# Reshaping a minibinder against a tail assembly chaperone

The binder covers a mostly helical surface of a tail assembly chaperone from Pseudonocardiaceae, where leucines and other nonpolar residues lie among charged side chains and stretches of loop.

Target sequence: MSNNVFTLDDLRAEIERQYAPLSFSADGEEFVLRSLLRIGKKDREAILGKLKTLEDTDESTFSEAELVEILKFVLGAVVADGKGPRLLTILGDDLLLLRGLMERWTEATQPGEALPSPA

Starting binder, 93 residues: SKKSEENKRKYRKIKKEFKEAKEVVDEIIESEEEVDEEEIEEILEELRELIEELRELAKEIREEGGPPVIEILFLLLIMNLFDQLYAIKLAER

Predicted complex (target, then binder):
């Protein structure tokens, strides 16, 4: 076996390291939140479309209800194995839980190349 | 408060810098002109710095008692732009 041969499995392993998901448990169930790059293109585009208004909009335009709905949309879309609705049922409309999980998700799925390991 | 106004100013600055970086990345994608790897790395480093600044801002907002929701959501936009540019770097290697 040649060490010079690049395999698709080697590329997959590199991508899995760079875009690792966040795994956690809630109510005795396991949930996996995938990186944006690892979800389907349609779902990724839908998420980015929801967020586009943040680029162009005065920061004072969003109500708490609107923020809750955006957080739920994003989290629900990135949950693996079709378990998005179940996770959202557990989280409810709790803004602090939704934001906290979102923040942990962005930290865990930030590309390894983007990590702030030394200036 | 004075800290609250400073945090709003930092967020607007981050948005402005993101918009400028996005315009450059969009030009790279649309023009199909060759961009050397060092220019791509410089923009990637700028995006890393924006990610760090926004995370620090989120921490500051939490210390002020506010939930940094908009800031965390905006972080996704920056991370996505980073991923788009990084994919170009890998394709040109």
């Amino acid at each position: 076996m040649s060490n010079n041969v690049f395999t698709l499995d080697d590329l997959r392993a590199e991508i899995e390291r760079q875009y690792a998901p966040l795994s956690f448990s809630a109510d005795g169930e396991e949930f996996v939140l995938r990186s944006l790059l690892r979800i389907g293109k349609k779902d990724r585009e839908a998420i980015l479309g929801k967020l586009k208004t943040l680029e162009d909009t005065d920061e004072s335009t969003f109500s708490e209800a609107e923020l809750v709905e955006i957080l739920k949309f994003v989290l629900g879309a990135v949950v693996a194995d079709g378990k998005g609705p179940r996770l959202l049922t557990i989280l409810g409309d709790d803004l602090l839980l939704l934001r906290g999980l979102m923040e942990r998700w962005t930290e865990a799925t930030q590309p390894g190349e983007a990590l702030p390991s030394p200036a | 408060s004075k800290k609250s106004e400073e945090n709003k100013r930092k967020y607007r600055k981050i948005k402005k810098e993101f918009k400028e970086a996005k315009e450059v990345v969009d030009e790279i994608i649309e023009s199909e002109e060759e961009v050397d790897e060092e220019e791509i790395e410089e923009i990637l480093e700028e995006l890393r710095e924006l990610i760090e600044e926004l995370r620090e801002l989120a921490k500051e907002i939490r210390e002020e008692g506010g939930p940094p929701v908009i800031e965390i959501l905006f972080l996704l936009l920056i991370m996505n732009l980073f991923d788009q540019l990084y994919a170009i770097k890998l394709a040109e290697r």

All structures here are computed, as is every verdict on whether binding rises, falls or holds; nothing is measured. Each step makes one replacement in the binder and is compared with the running best.

## Phenylalanine in place of Leu73

Leu73, in the binder's third helix, touches the target's Leu51, Ile70 and Leu71. What does a larger nonpolar side chain do here?

Predicted affinity falls. The ring keeps those neighbours and adds target Leu54, but contacts elsewhere disappear, suggesting that its bulk disturbs the fit.

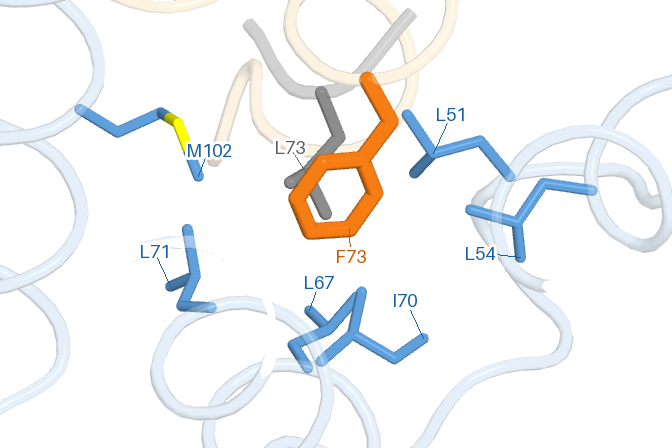
Phenylalanine (orange) in place of Leu73 (gray), with target residues including Leu51, Leu54, Ile70 and Leu71 in blue. In every panel, a dashed line is a polar contact in that particular model; the text counts only contacts that most of the models share.

## Asparagine in place of Asp83

Does the charge matter on Asp83, a third-helix residue lying against target Pro111?

The replacement is predicted to be neutral and is not kept. Asparagine meets target Tyr19 and Leu37 instead, perhaps an even trade.

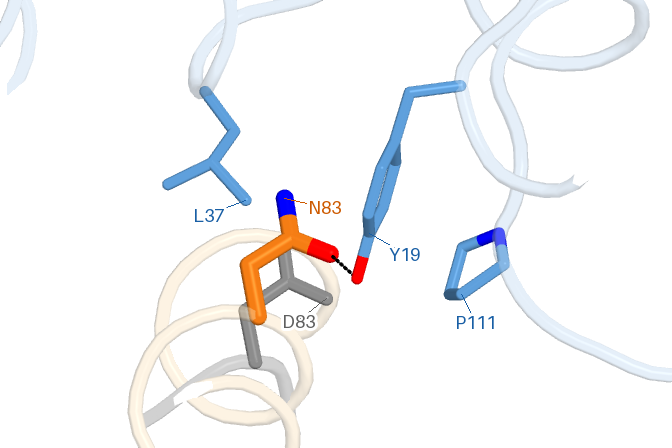
Asparagine in place of Asp83, with target Tyr19, Leu37 and Pro111.

## Asparagine in place of Arg55

From the second helix, Arg55 hydrogen-bonds to target Thr106 and Gln110 and touches Glu107. How does a shorter, uncharged residue compare?

The modelled interaction gets weaker. Asparagine retains only the bond to Gln110, probably because it lacks arginine's reach.

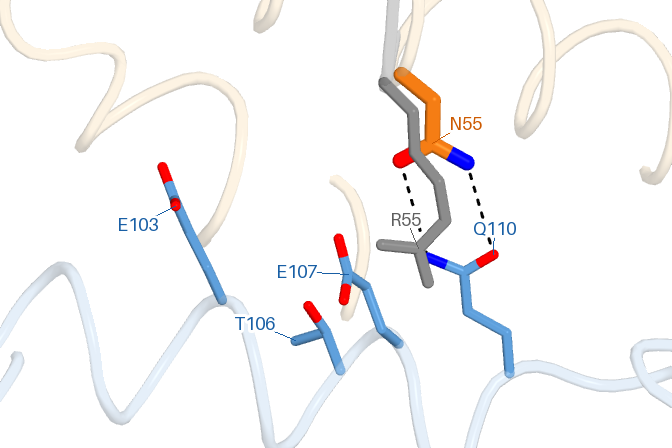
Asparagine in place of Arg55, with target Thr106, Glu107 and Gln110.

## Proline in place of Leu76

Leu76 sits midway along the third helix, against target Leu51, Trp105 and Thr106. What happens with proline there?

Predicted binding is improved, and this design becomes the running best. Proline touches the same residues, so the contacts do not explain the gain. It usually strains a helix, but its compact ring or a small bend may suit this site.

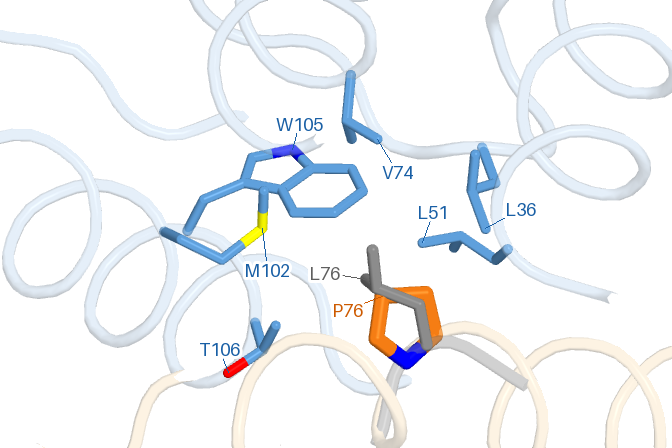
Proline in place of Leu76, with target Leu51, Trp105 and Thr106.

## Arginine in place of Leu77

Next along the helix, Leu77 rests on target Leu51. What is the effect of a long, positively charged side chain?

It is predicted to destabilize the complex. Arginine adds target Leu48 and Lys52 as neighbours and pairs with Glu55, but the binder shifts and its Arg12 loses salt bridges to target Asp58 and Glu59. The rearrangement seems to cost more than the new pairing returns.

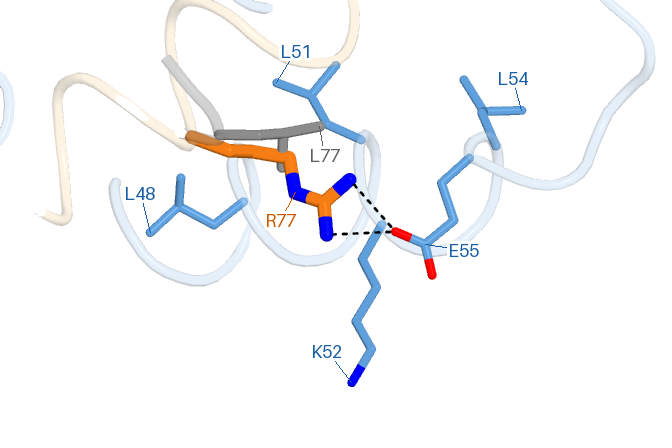
Arginine in place of Leu77, with target Leu48, Leu51, Lys52 and Glu55.

## Tyrosine in place of Met79

Met79, in the third helix, touches target Gln110. How does an aromatic ring bearing a hydroxyl fare?

Predicted affinity rises, and Tyr79 joins Pro76 in the running best. Tyrosine lies against target Thr106, Gln110 and Pro111 and hydrogen-bonds to the Thr106 backbone, while binder Asp83 gains a bond to target Tyr19. Broader packing with a polar anchor is the likely benefit.

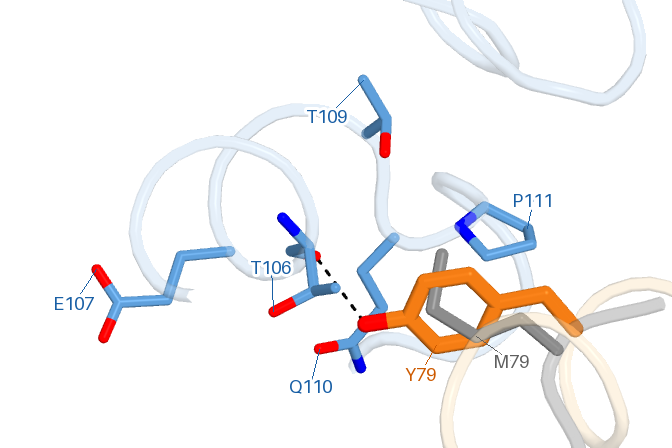
Tyrosine in place of Met79, with target Thr106, Gln110 and Pro111.

## Methionine in place of Phe18

Phe18, in the first helix, leans on target Glu55. What if its ring becomes a flexible chain?

Predicted binding is sharply reduced. Methionine still reaches Glu55, though binder Arg12 loses its salt bridge to target Asp58. The ring may help position the first helix.

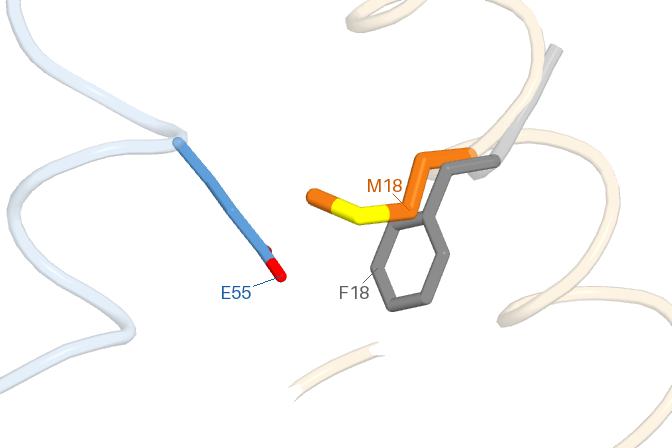
Methionine in place of Phe18, with target Glu55.

## Arginine in place of Lys15

Lys15, also in the first helix, hydrogen-bonds to the backbone of target Thr57. Does the kind of positive side chain matter?

Predicted binding is essentially unchanged, and lysine stays. Arginine adds a contact with target Glu55 and makes the same backbone bond, so either residue appears to serve.

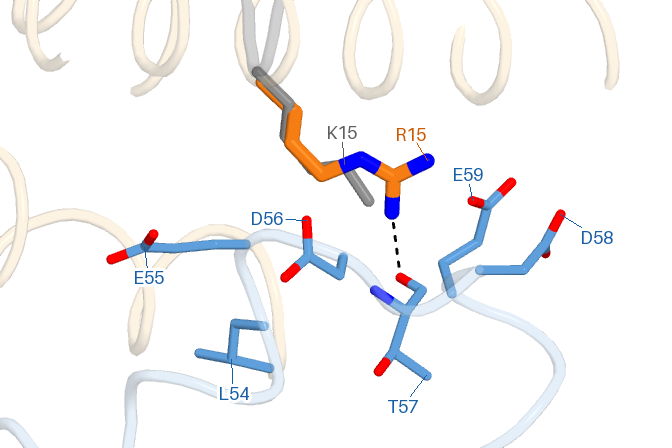
Arginine in place of Lys15, with target Glu55 and Thr57.

## Tyrosine in place of Phe74

Phe74 extends from the third helix to target Leu54 and Glu55. What does adding a hydroxyl do?

The modelled interaction gets much weaker. Tyrosine keeps both neighbours, while binder Asp83 parts from target Tyr19. The local contacts leave the drop unexplained; a polar group may be costly to bury here.

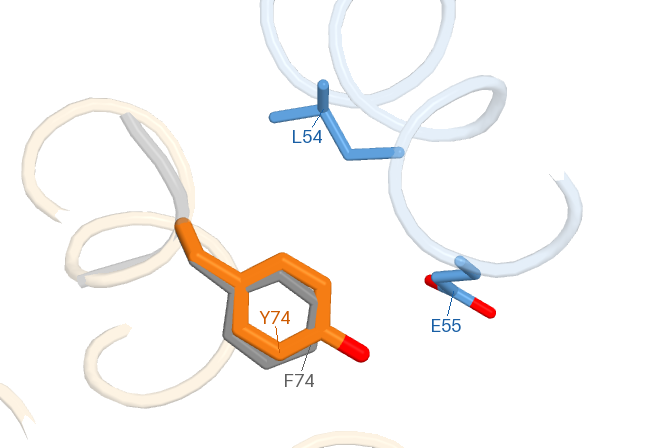
Tyrosine in place of Phe74, with target Leu54 and Glu55.

## Phenylalanine in place of Tyr79

Tyr79 bonds to the backbone of target Thr106 and touches Gln110 and Pro111. What does removing its hydroxyl do?

Predicted affinity falls steeply. The binder can no longer be placed reliably on the target, so its contacts are unknown. The result suggests that tyrosine's hydrogen bond is an important anchor.

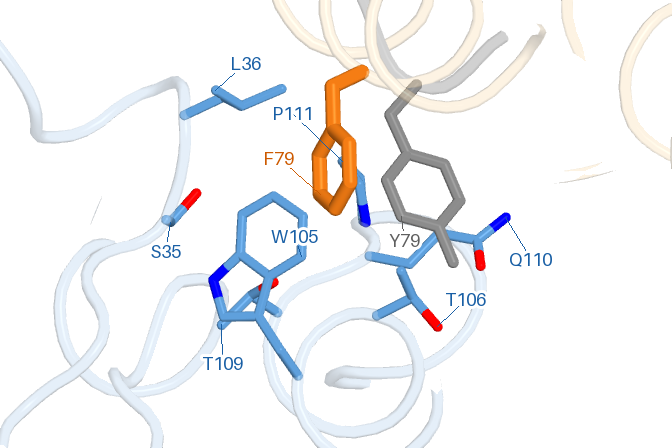
Phenylalanine in place of Tyr79, with target Thr106, Gln110 and Pro111.

## Phenylalanine in place of Ile70

Early in the third helix, the binder's Ile70 nestles among target Leu54, Glu59, Phe62 and Leu67. How does a ring compare?

The replacement is predicted to be deleterious. Phenylalanine finds no new partners, and binder Arg55 and Val69 lose some contacts, perhaps because the extra volume nudges the binder aside.

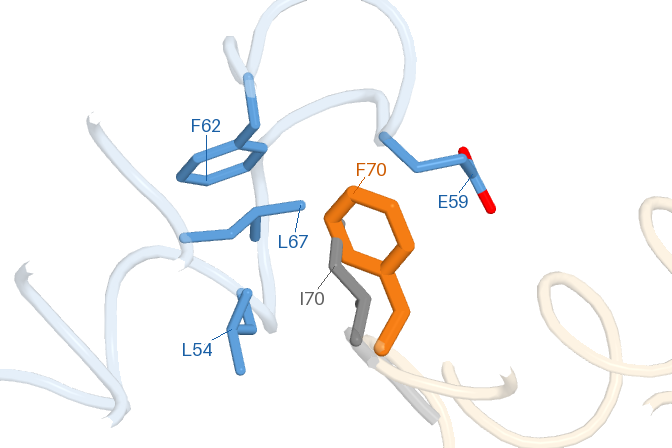
Phenylalanine in place of binder Ile70, with target Leu54, Glu59, Phe62 and Leu67.

## Leucine in place of Phe18

Can a branched nonpolar residue stand in for Phe18 against target Glu55?

Leucine is predicted to destabilize the complex greatly. It keeps that contact, as methionine does, while binder Arg48 and Arg55 lose some of theirs. Both results hint that the ring's shape supports the binder's overall arrangement.

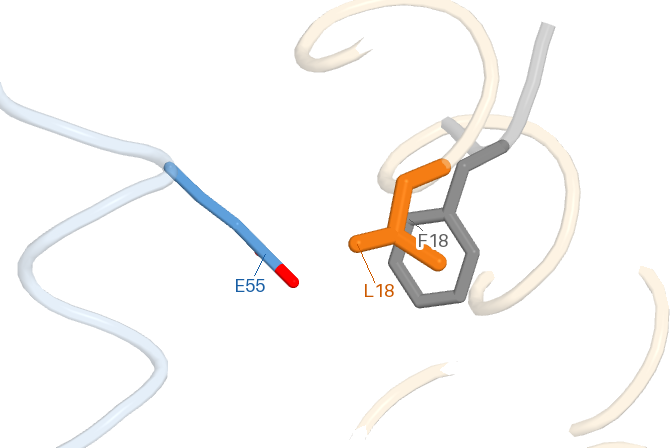
Leucine in place of Phe18, with target Glu55.

## Histidine in place of Ile72

Ile72, in the third helix, contacts target Met102 and Glu103. What follows from a polar ring here?

Predicted binding is reduced. Histidine stays beside Glu103 but loses Met102, whose nonpolar side chain probably suits isoleucine better.

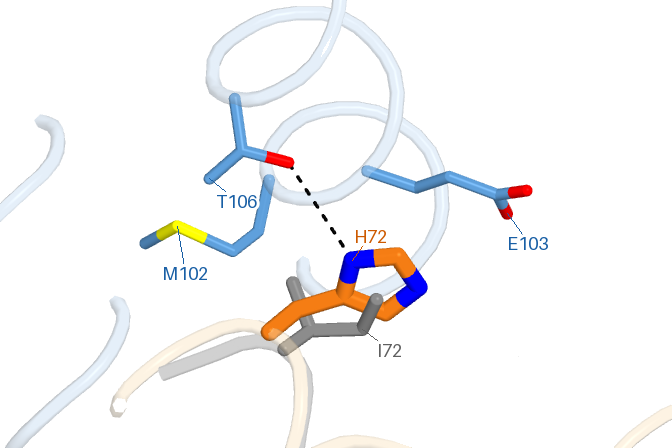
Histidine in place of Ile72, with target Met102 and Glu103.

## Tryptophan in place of Leu77

What happens when Leu77, the neighbour of target Leu51, becomes a large aromatic residue?

Predicted affinity falls a long way. Tryptophan leaves Leu51 for target Lys52 and Glu55, and binder Phe18 and Phe74 each lose contact with a partner. As with arginine, the larger side chain seems to disrupt the surrounding fit.

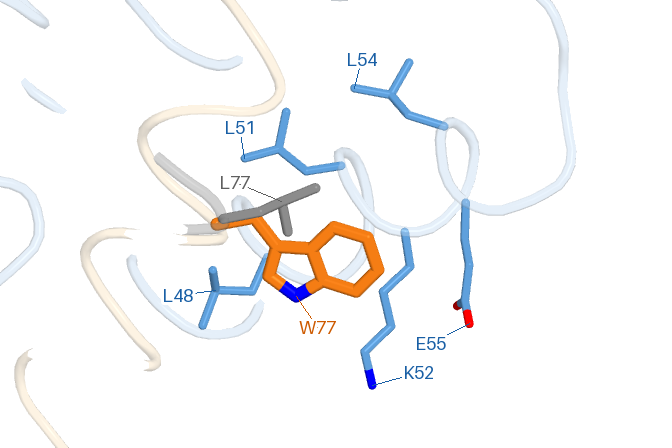
Tryptophan in place of Leu77, with target Leu51, Lys52 and Glu55.

## Valine in place of Phe74

How does a small nonpolar residue fare where Phe74 meets target Leu54 and Glu55?

It is predicted to be strongly deleterious. Valine makes no consistent contact with the target and is probably too short to span the gap.

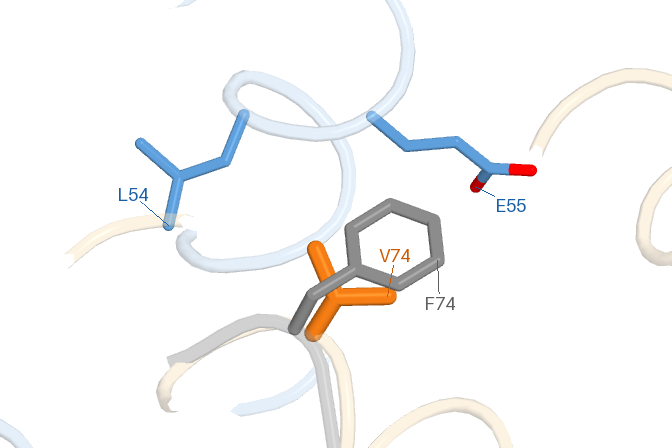
Valine in place of Phe74, with target Leu54 and Glu55.

## Histidine in place of Phe74

Can a smaller, polar ring take over from Phe74 beside target Leu54 and Glu55?

The modelled interaction gets far weaker. Histidine keeps Glu55 but loses Leu54, and new polar contacts elsewhere do not compensate. Taken with tyrosine and valine, this points to a need for a large, fully nonpolar side chain.

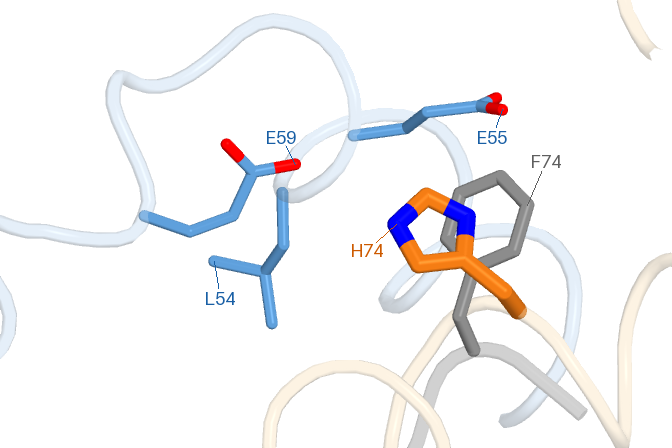
Histidine in place of Phe74, with target Leu54, Glu55 and Glu59.

## Glutamine in place of Pro68

Pro68, in the loop before the third helix, rests against target Arg99. What does a more flexible residue do?

Predicted affinity falls. Glutamine only grazes Arg99, and the loop may lose useful rigidity.

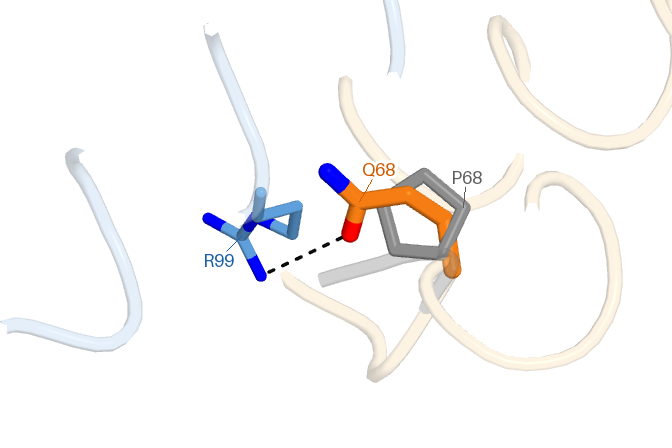
Glutamine in place of Pro68, with target Arg99.

## The overall best design

The best design carries proline in place of Leu76 and tyrosine in place of Met79, and its predicted binding is greatly improved over the start.

Final sequence: SKKSEENKRKYRKIKKEFKEAKEVVDEIIESEEEVDEEEIEEILEELRELIEELRELAKEIREEGGPPVIEILFLPLIYNLFDQLYAIKLAER

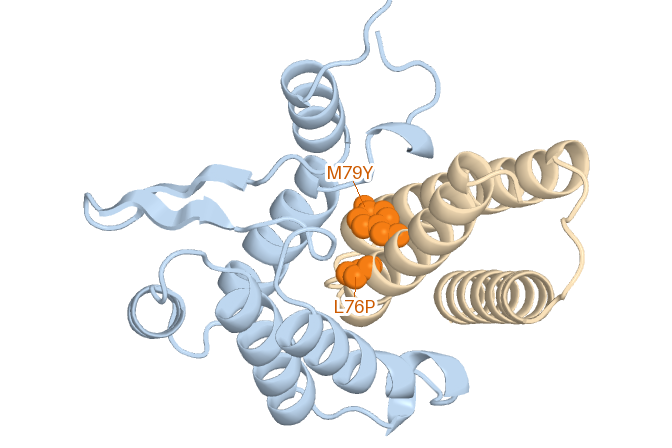
The whole final complex, with the target pale blue, the binder pale orange, and binder Pro76 and Tyr79 as orange spheres.

## What does this target want from a binder?

The predictions favor a closely fitted, nonpolar face on the third helix. Binder Ile70, Ile72, Leu73 and Leu77 cover the target's patch around Leu51, Leu54, Leu67 and Met102, where medium-sized aliphatic side chains beat the alternatives tried. Position 74 favors phenylalanine, as does position 18 in the first helix, and position 76 prefers proline to leucine.

Beside that face, the predictions favor hydrogen bonds to the backbone of target Thr106, supplied by binder Tyr79 and Arg55. Position 15 accepts lysine or arginine, and position 83 accepts aspartate or asparagine, at least in the starting design.

They argue against extra bulk at binder positions 70, 73 and 77, polar rings at 72 and 74, shortening Arg55, and giving up Pro68, the rings of Phe18 and Phe74, or the hydroxyl of Tyr79.